Researcher: The target is a META domain-containing protein from Alphaproteobacteria, possibly just one domain of it: MRLLLLIPALAILGYCKDETVTGHGGADVIWRLAAIDNVPFTADASLWFPEEGVIAGAAPCNRFTARQAAPYPWFHAEAITVGDAACPQLEAEAQFLGTLADMTLVEVIGPVMILSTETGREMVFQAGK

The starting nanobody, numbered sequentially along its chain, is: QVQLQESGGGLVQAGGSLRLSCAASGSKFRFYIMDWDRQAPGKQRELVATIEPNGNTNYADSVKGRFTISRDNAKNTVYLQMNSLKPEDTAVYYCNAERLGAGGESVQYWGQGTQVTVSS

Predicted complex (target, then binder):
């Protein structure tokens, strides 16, 4: 009896699919915040997904990072780490990061990414240059 | 892993200009924070200029108005245009790529450096 075929299927499938937003159109783009709850966001805020499970970005005053492991279309920016530089836009930075921390859903539609909650809060990002 | 190769250094008279280039290997260049640092003999390495993935730049006070950092994501290349050079700009200039991780940690990759010498 030959058991030469006992190579585990897991060994043959050595690739893991990225189930996060990064694997669903979020990658390779700098996402610039355009609006929160349909109100234009005038300070400068952006984020990107440099690798699976990671958010990095530029809030109005500081760089920030977060963990994002929720499978698409779910979203959760966990363990947000932000610098402590003071600048005139700290209130806008607090709004940006605080709203981001509350988002539970993500949808990528071409050059637009929408974060939202079940209660109707919304952040709209546009693909940047 | 990322490999970085600087070029464009050399000897120049005070008041002159040089353009440094740093070619990066690997994917995901557009997400790296790219820096130029310099180190003069007997001194600590110091940050000269930074360009972020979103295009935001920052400069050391000693080079503001004279140096310009830029990036070309299609060519995986970052540049440092150095104008109005002074003898105190003499140093080895290093390219650095910084990738931020989820816990706020960073991974840095360094080039070999290129010598810039500014004569009086």
């Amino acid at each position: 009896m030959r058991l030469l075929l006992l190579i585990p299927a897991l060994a043959i499938l050595g690739y893991c699919k990225d189930e996060t937003v990064t694997g669903h159109g979020g990658a390779d783009v700098i996402w610039r915040l355009a609006a929160i709850d349909n109100v234009p966001f005038t300070a400068d805020a952006s984020l990107w997904f440099p690798e699976e499970g990671v958010i990095a970005g530029a809030a109005p005053c500081n760089r920030f990072t977060a963990r994002q492991a929720a499978p698409y279309p779910w979203f959760h920016a966990e363990a947000i780490t932000v610098g402590d530089a003071a600048c005139p836009q700290l209130e806008a930075e607090a709004q940006f990061l605080g709203t981001l921390a509350d988002m539970t859903l993500v949808e990528v539609i071409g050059p637009v990414m929408i974060l939202s909650t079940e209660t109707g809060r919304e952040m709209v990002f546009q693909a940047g240059k | 892993q990322v490999q970085l190769q600087e070029s464009g250094g050399g000897l120049v008279q005070a008041g002159g200009s040089l353009r440094l280039s740093c070619a990066a290997s690997g994917s995901k260049f557009r997400f790296y924070i790219m820096d130029w640092d310099r180190q003069a003999p007997g001194k600590q390495r110091e940050l000269v200029a930074t360009i972020e993935p979103n295009g935001n730049t920052n400069y050391a006070d000693s080079v503001k108005g004279r140096f310009t950092i830029s990036r070309d994501n299609a060519k995986n290349t970052v540049y440092l245009q150095m104008n109005s050079l002074k003898p105190e700009d003499t140093a080895v200039y290093y390219c650095n790529a910084e990738r931020l991780g989820a816990g706020g940690e960073s991974v840095q990759y360094w080039g070999q450096g290129t010598q810039v010498t500014v004569s009086s």

Modeller: All structures and binding effects here are model predictions, so experiments might show something different.

Researcher: What does Phe31→Ala do in the binder's CDR1?

Modeller: It is expected to hurt badly. Phe31 rests against the target's Asp28, Ile30, Trp48 and Pro50, and with alanine the binder has no reliable placement. A methyl group probably cannot cover this largely nonpolar patch.

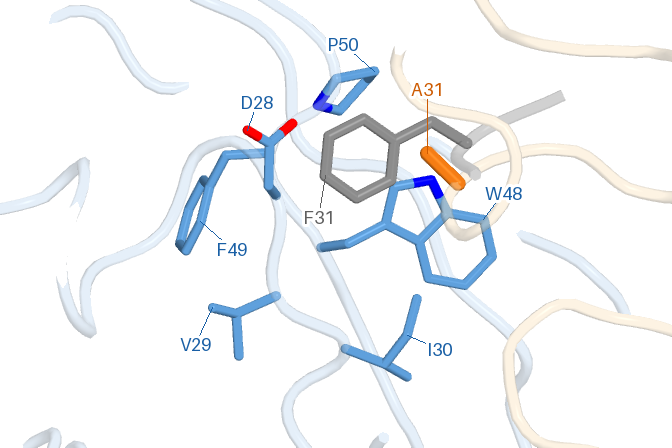
Phe31→Ala is shown near target Asp28, Ile30, Trp48 and Pro50, with the old side chain gray, the new one orange and target residues blue. Each close-up shows one of several predicted models, with close polar atoms joined by dashes; a bond that most other predictions lack is treated as absent in the text.

Researcher: And Asn54→Gly, in CDR2?

Modeller: Predicted binding is weaker. Asn54 hydrogen-bonds to the target's Ser46 and, through its backbone, to Arg32. Glycine keeps neither bond and only grazes target Ile30. Losing the polar side chain may also loosen the loop, which would explain why the backbone bond goes too.

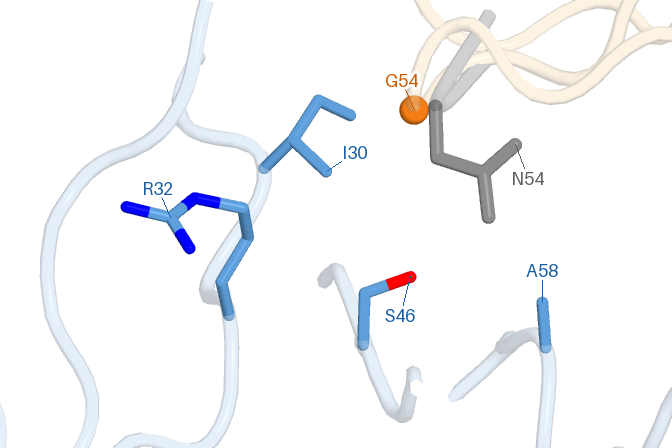
Asn54→Gly is shown with target Ile30, Arg32 and Ser46.

Researcher: How does Arg30→Tyr/Arg99→Tyr/Leu100→Glu fare across CDR1 and CDR3?

Modeller: It comes out far behind in the prediction. In the parent sequence, Arg30 lies against target Asp28 and hydrogen-bonds to its backbone, Arg99 forms a salt bridge with Glu51, and Leu100 leans on Thr65. The variant has no dependable pose. Removing positive charges and adding a negative one near acidic target residues could matter, but no single replacement can be blamed.

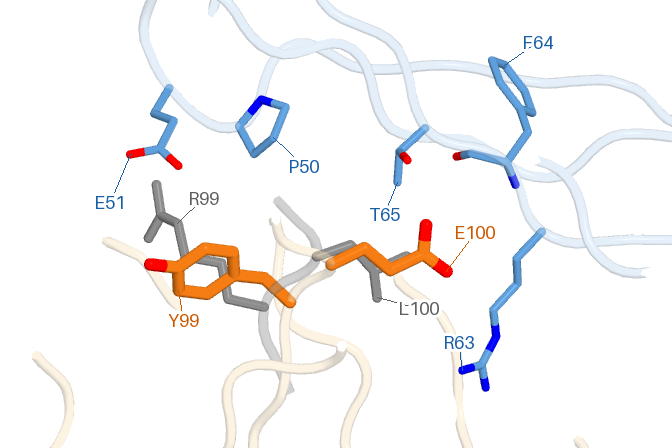
Leu100→Glu and Arg99→Tyr are overlaid on the parent's pose near target Glu51, Arg63 and Thr65.

Researcher: What about Glu52→Pro in CDR2?

Modeller: That is predicted to destabilize the complex. Glu52 sits against target Arg63 and forms a salt bridge with it, whereas proline makes no lasting contact. The binder's Asn54 also loses its bond to Ser46, so proline may disturb the loop as well as removing the charge.

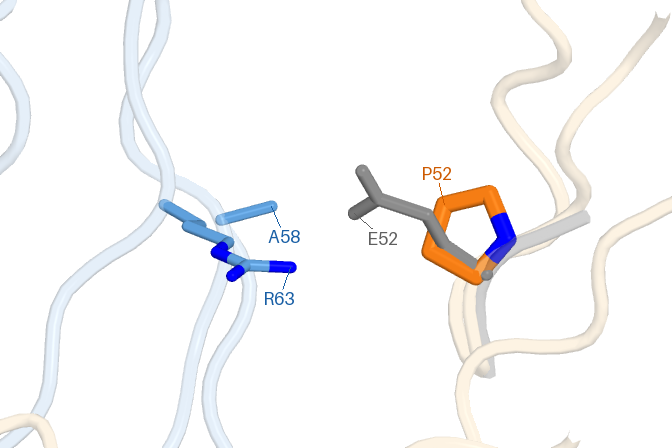
Glu52→Pro is shown with target Ala58 and Arg63.

Researcher: Back in CDR1, what happens with Ile33→Pro?

Modeller: The binder is much less likely to bind, by the model. Ile33 rests on target Arg63, while the proline variant cannot be placed with confidence. Proline lacks a backbone NH and restricts the chain, which may distort the end of this loop.

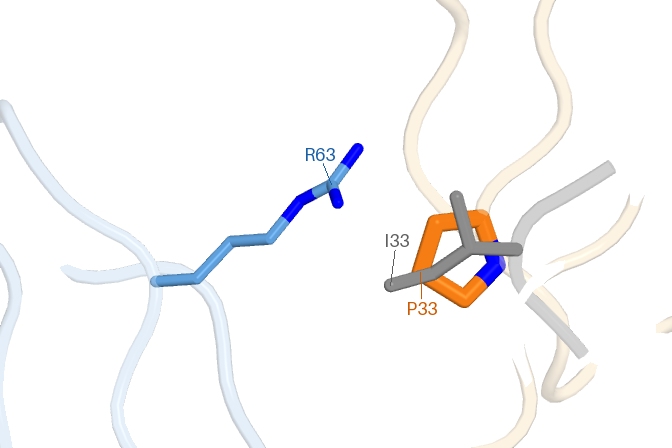
Ile33→Pro is shown beside target Arg63.

Researcher: The next step touches each CDR: Phe31→Ile/Asn56→Ser/Ala102→Tyr.

Modeller: Predicted binding is much weaker, and the pose becomes uncertain. The step removes the ring beside target Trp48 and shortens Asn56, which only brushes Asp44. It also adds bulk where Ala102 fits against target Val54 and Arg67 and makes a backbone hydrogen bond to Thr65. This step alone cannot separate those effects.

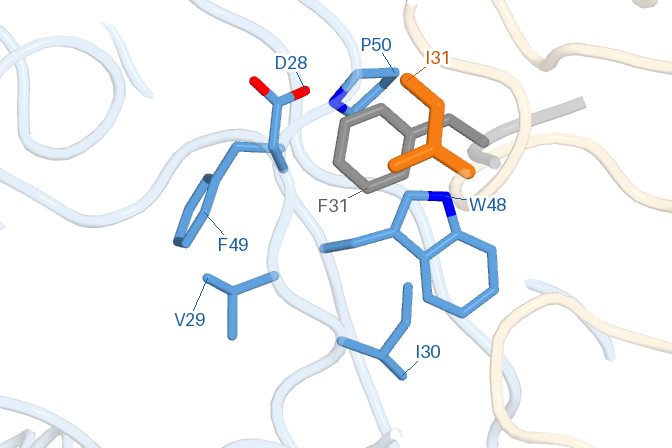
Phe31→Ile is shown near target Asp28, Ile30, Trp48 and Pro50.

Researcher: Then what does Phe31→Ile do by itself?

Modeller: It is expected to hurt, though less than the combination. Phenylalanine's contacts around target Trp48 and Pro50 again give way to an unsettled pose. Isoleucine is hydrophobic too, so the patch seems to need the reach and flat face of a ring.

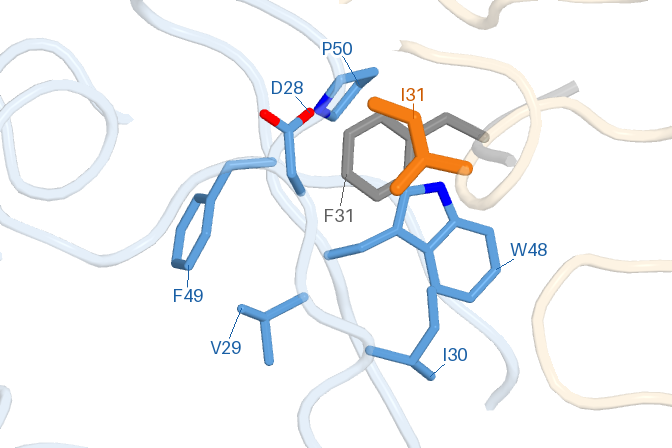
The lone Phe31→Ile replacement is shown with target Ile30, Trp48 and Pro50.

Researcher: How about Pro53→Val/Leu100→Phe/Ala102→Tyr, in CDR2 and CDR3?

Modeller: It is predicted to destabilize the complex severely. The parent sequence sets Pro53 against target Trp48, Leu100 against Thr65, and Ala102 against Val54 and Arg67, but the variant finds no convincing arrangement. The larger rings might crowd the target's strands, or valine might reshape CDR2.

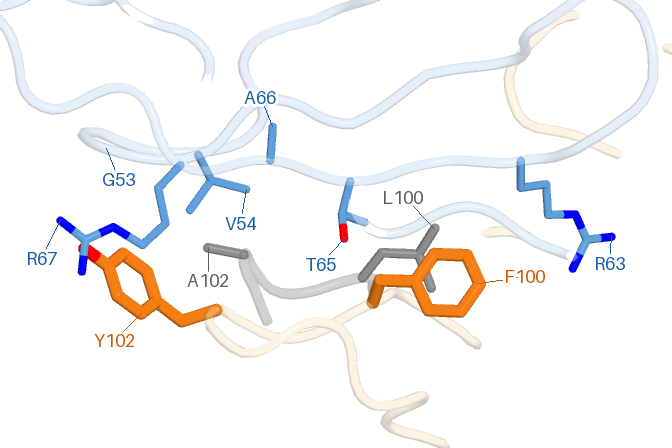
Ala102→Tyr and Leu100→Phe are shown near target Val54, Arg63, Thr65 and Arg67.

Researcher: What is the outcome of Phe31→Gly?

Modeller: It falls far behind in the prediction, with no trustworthy pose. Glycine has no side chain to meet target Asp28, Ile30, Trp48 or Pro50. Together with alanine and isoleucine, this suggests that the phenyl ring anchors the binder.

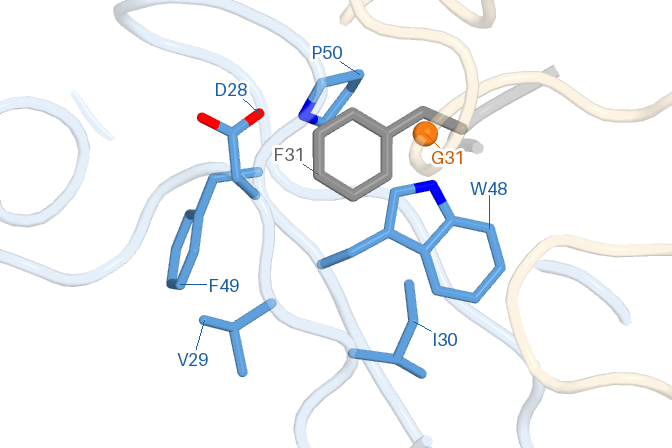
Phe31→Gly is shown with target Asp28, Ile30, Trp48 and Pro50.

Researcher: And Asn54→Lys?

Modeller: That is expected to hurt a great deal. Asparagine's bonds to target Arg32 and Ser46 give way to an uncertain placement. Lysine is long and brings a positive charge near Arg32, so crowding or repulsion is plausible. With the glycine result, it points to a short polar side chain here.

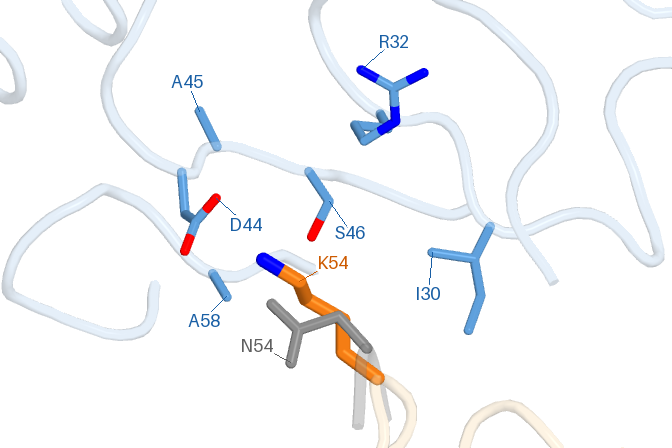
Asn54→Lys is shown near target Arg32, Asp44 and Ser46.

Researcher: What does Ile33→Trp do?

Modeller: Predicted binding is stronger, and this becomes the parent sequence. Isoleucine reaches only target Arg63, while tryptophan also lies against Trp48 and Gly57. Glycine's lack of a side chain probably leaves room for the broad indole between the aromatic ring and the arginine.

Elsewhere, the binder's Asn56 gains a hydrogen bond to Asp44, and Leu100 meets Phe64. Its Arg30 stops resting on Asp28, and the salt bridges from Glu52 to Arg63 and from Arg99 to Glu51 disappear. The added packing apparently outweighs those losses.

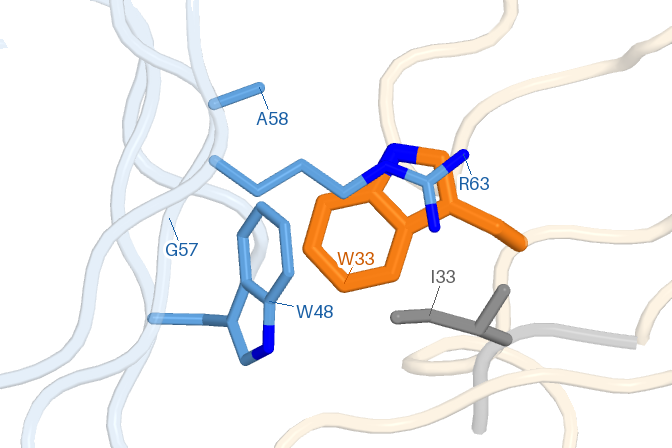
Ile33→Trp is shown with target Trp48, Gly57 and Arg63.

Researcher: With Trp33 in place, what about the binder's Arg30→Ile?

Modeller: It comes out ahead in the prediction and is carried forward. Arginine's hydrogen bond to the backbone of target Asp28 is traded for isoleucine's close contact with that residue. The binder's Phe31 now also reaches Phe49, and its Pro53 meets the target's Ile30, although Gly104 loses a backbone bond to Thr65. A compact nonpolar side chain may let CDR1 settle more snugly.

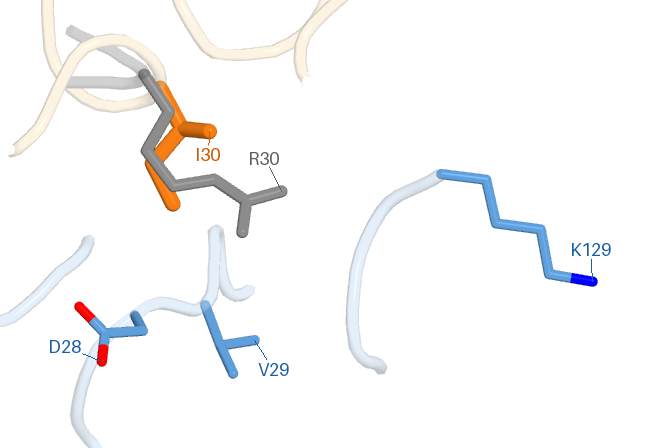
The binder's Arg30→Ile is shown near target Asp28, Val29 and Lys129.

Researcher: How does Pro53→Ala compare with that parent sequence?

Modeller: It is far less likely to bind, by the model. Proline touches the target's Ile30 and Trp48, and alanine retains only Trp48. That modest change hardly explains so large an effect, so proline's rigidity may also be shaping CDR2.

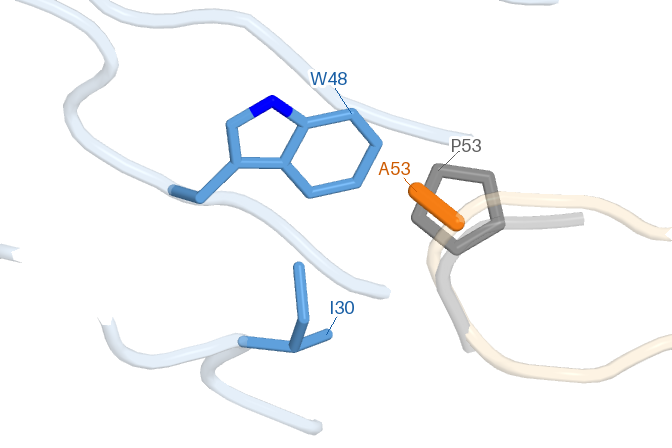
Pro53→Ala is shown with target Ile30 and Trp48.

Researcher: The next step is Asn54→Asp/Asn56→Arg/Gly103→Tyr, in CDR2 and CDR3.

Modeller: It is predicted to stabilize the complex, giving a new parent sequence. Asn54 by now has only its backbone bond to target Arg32. Aspartate keeps that, nestles against Ser46 and restores the hydrogen bond there, and its charge may suit the nearby arginine.

Where Asn56 bonds only to Asp44, arginine lies along target Asp44 and Ala58 and hydrogen-bonds to the backbones of those residues, Ala59 and Pro60. Its long side chain ends in a group well suited to backbone carbonyls. Gly103 skims Thr65, and tyrosine just skims Thr65 and Thr81. The binder's Gly104 regains its bond to Thr65, while Leu100 leaves Phe64. The contacts point toward CDR2, but the credit belongs to the combination.

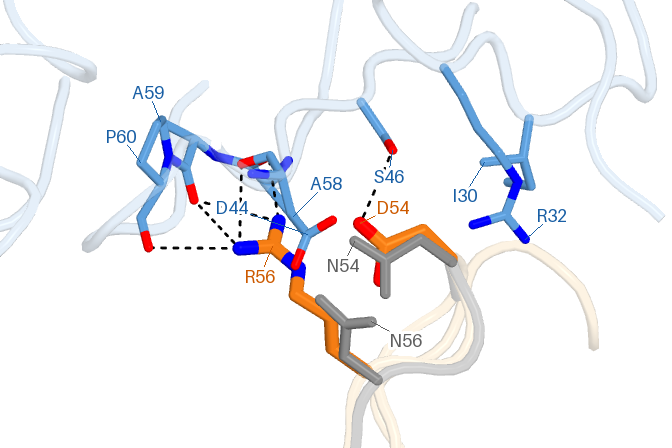
Asn56→Arg and Asn54→Asp are shown with target Arg32, Asp44, Ser46, Ala58, Ala59 and Pro60.

Researcher: What about Asn58→Thr/Gly101→Leu/Gln108→Asn, also in CDR2 and CDR3?

Modeller: Predicted binding is weaker. Binder positions 58 and 108 have no persistent target contact before or after, and position 101 only brushes Thr65 either way. The contacts don't explain the result, though losing a flexible glycine could strain CDR3.

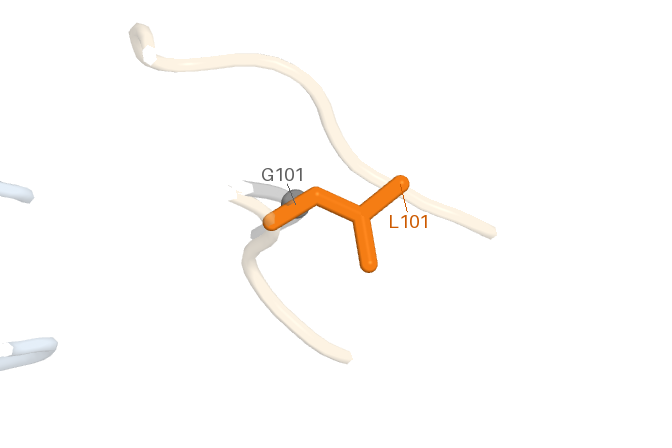
Gly101→Leu is shown, with no target residue close enough to be drawn.

Researcher: What does Phe31→Ile do in the current parent sequence?

Modeller: It is expected to hurt substantially. Phenylalanine spans the target's Asp28, Ile30, Trp48, Phe49 and Pro50, but isoleucine reaches only Trp48 and Pro50. This time the binder can be placed, and the smaller footprint supports the idea that the ring's reach matters.

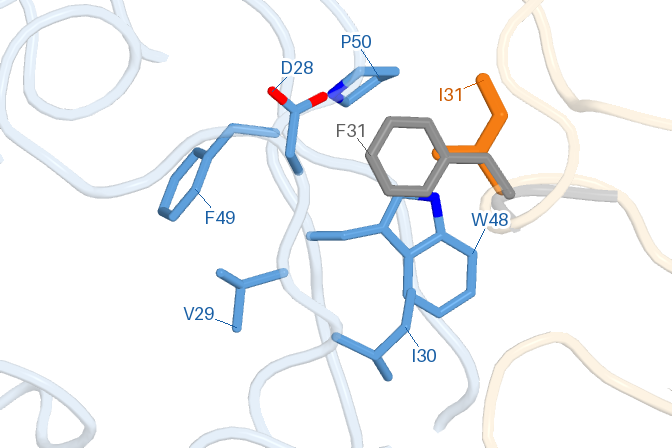
Phe31→Ile is shown with target Asp28, Ile30, Trp48, Phe49 and Pro50.

Researcher: And Tyr103→Leu?

Modeller: Predicted binding is essentially unchanged, so the parent sequence keeps tyrosine. Both side chains merely graze target Thr65 and Thr81, which suggests that the ring itself adds little. The binder's Lys28 gains a hydrogen bond to the backbone of Pro50, without evident benefit.

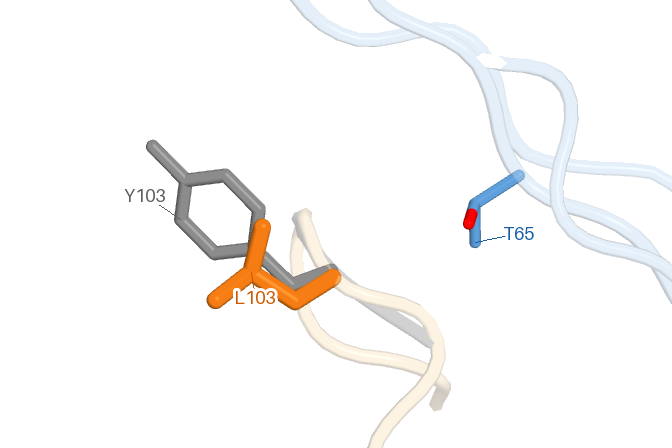
Tyr103→Leu is shown beside target Thr65.

Researcher: How does Pro53→Trp fare?

Modeller: It comes out well behind in the prediction, by a large margin. Proline rests against target Trp48, whereas tryptophan leaves the binder without a settled pose. Since both a smaller and a larger side chain do poorly, proline's particular shape and backbone constraint probably matter.

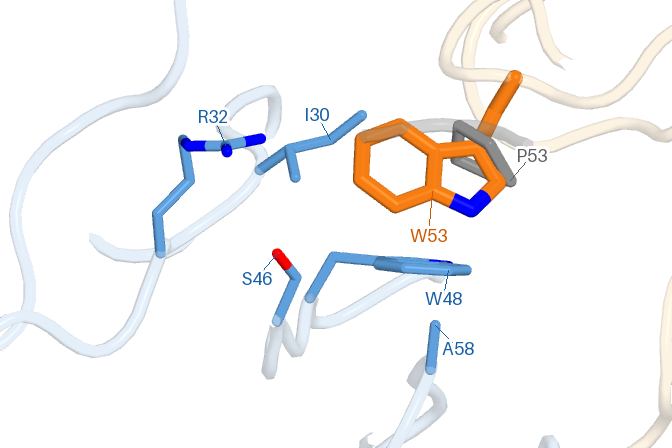
Pro53→Trp is shown near target Ile30, Arg32, Ser46 and Trp48.

Researcher: Which design is best overall?

Modeller: The one carrying Arg30→Ile/Ile33→Trp/Asn54→Asp/Asn56→Arg/Gly103→Tyr. Its predicted binding is much stronger than the starting nanobody's, and its interface is modelled with confidence.

Its sequence is: QVQLQESGGGLVQAGGSLRLSCAASGSKFIFYWMDWDRQAPGKQRELVATIEPDGRTNYADSVKGRFTISRDNAKNTVYLQMNSLKPEDTAVYYCNAERLGAYGESVQYWGQGTQVTVSS

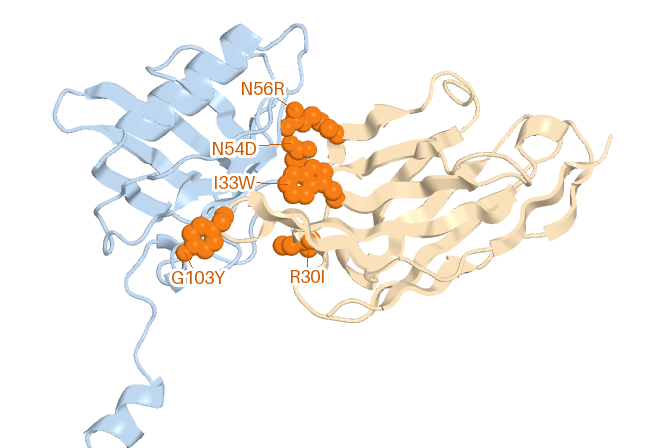
The whole final complex is shown with the target pale blue, the binder pale orange and side chains that differ from the start as orange spheres.

Researcher: What does this target want from a binder?

Modeller: The predictions favor a nonpolar core around the target's Trp48. The binder supplies it with Phe31 across the neighboring loops, Trp33 reaching Gly57 and Arg63, and a rigid Pro53. Beside them, a compact hydrophobic residue at binder position 30 suits the loop at target Asp28.

Around that core, the favored design has polar contacts, with a short Asp54 at target Arg32 and Ser46 and a long Arg56 reaching the backbone at Asp44 and from Ala58 to Pro60. These two are supported only as part of a combination. The binder's Lys28 and Glu98 form salt bridges with Asp28 and Arg63, though neither is varied. In CDR3, Leu100 rests on target Arg63 and Thr65, Ala102 meets Val54, and the Gly104 backbone bonds to Thr65. Position 103 accepts tyrosine or leucine.

The predictions argue against shrinking the binder's Phe31, exchanging Pro53, putting proline at 33 or 52, and putting glycine or lysine at 54. Bulkier residues at 100 to 102 also call for caution, although they appear only alongside other replacements.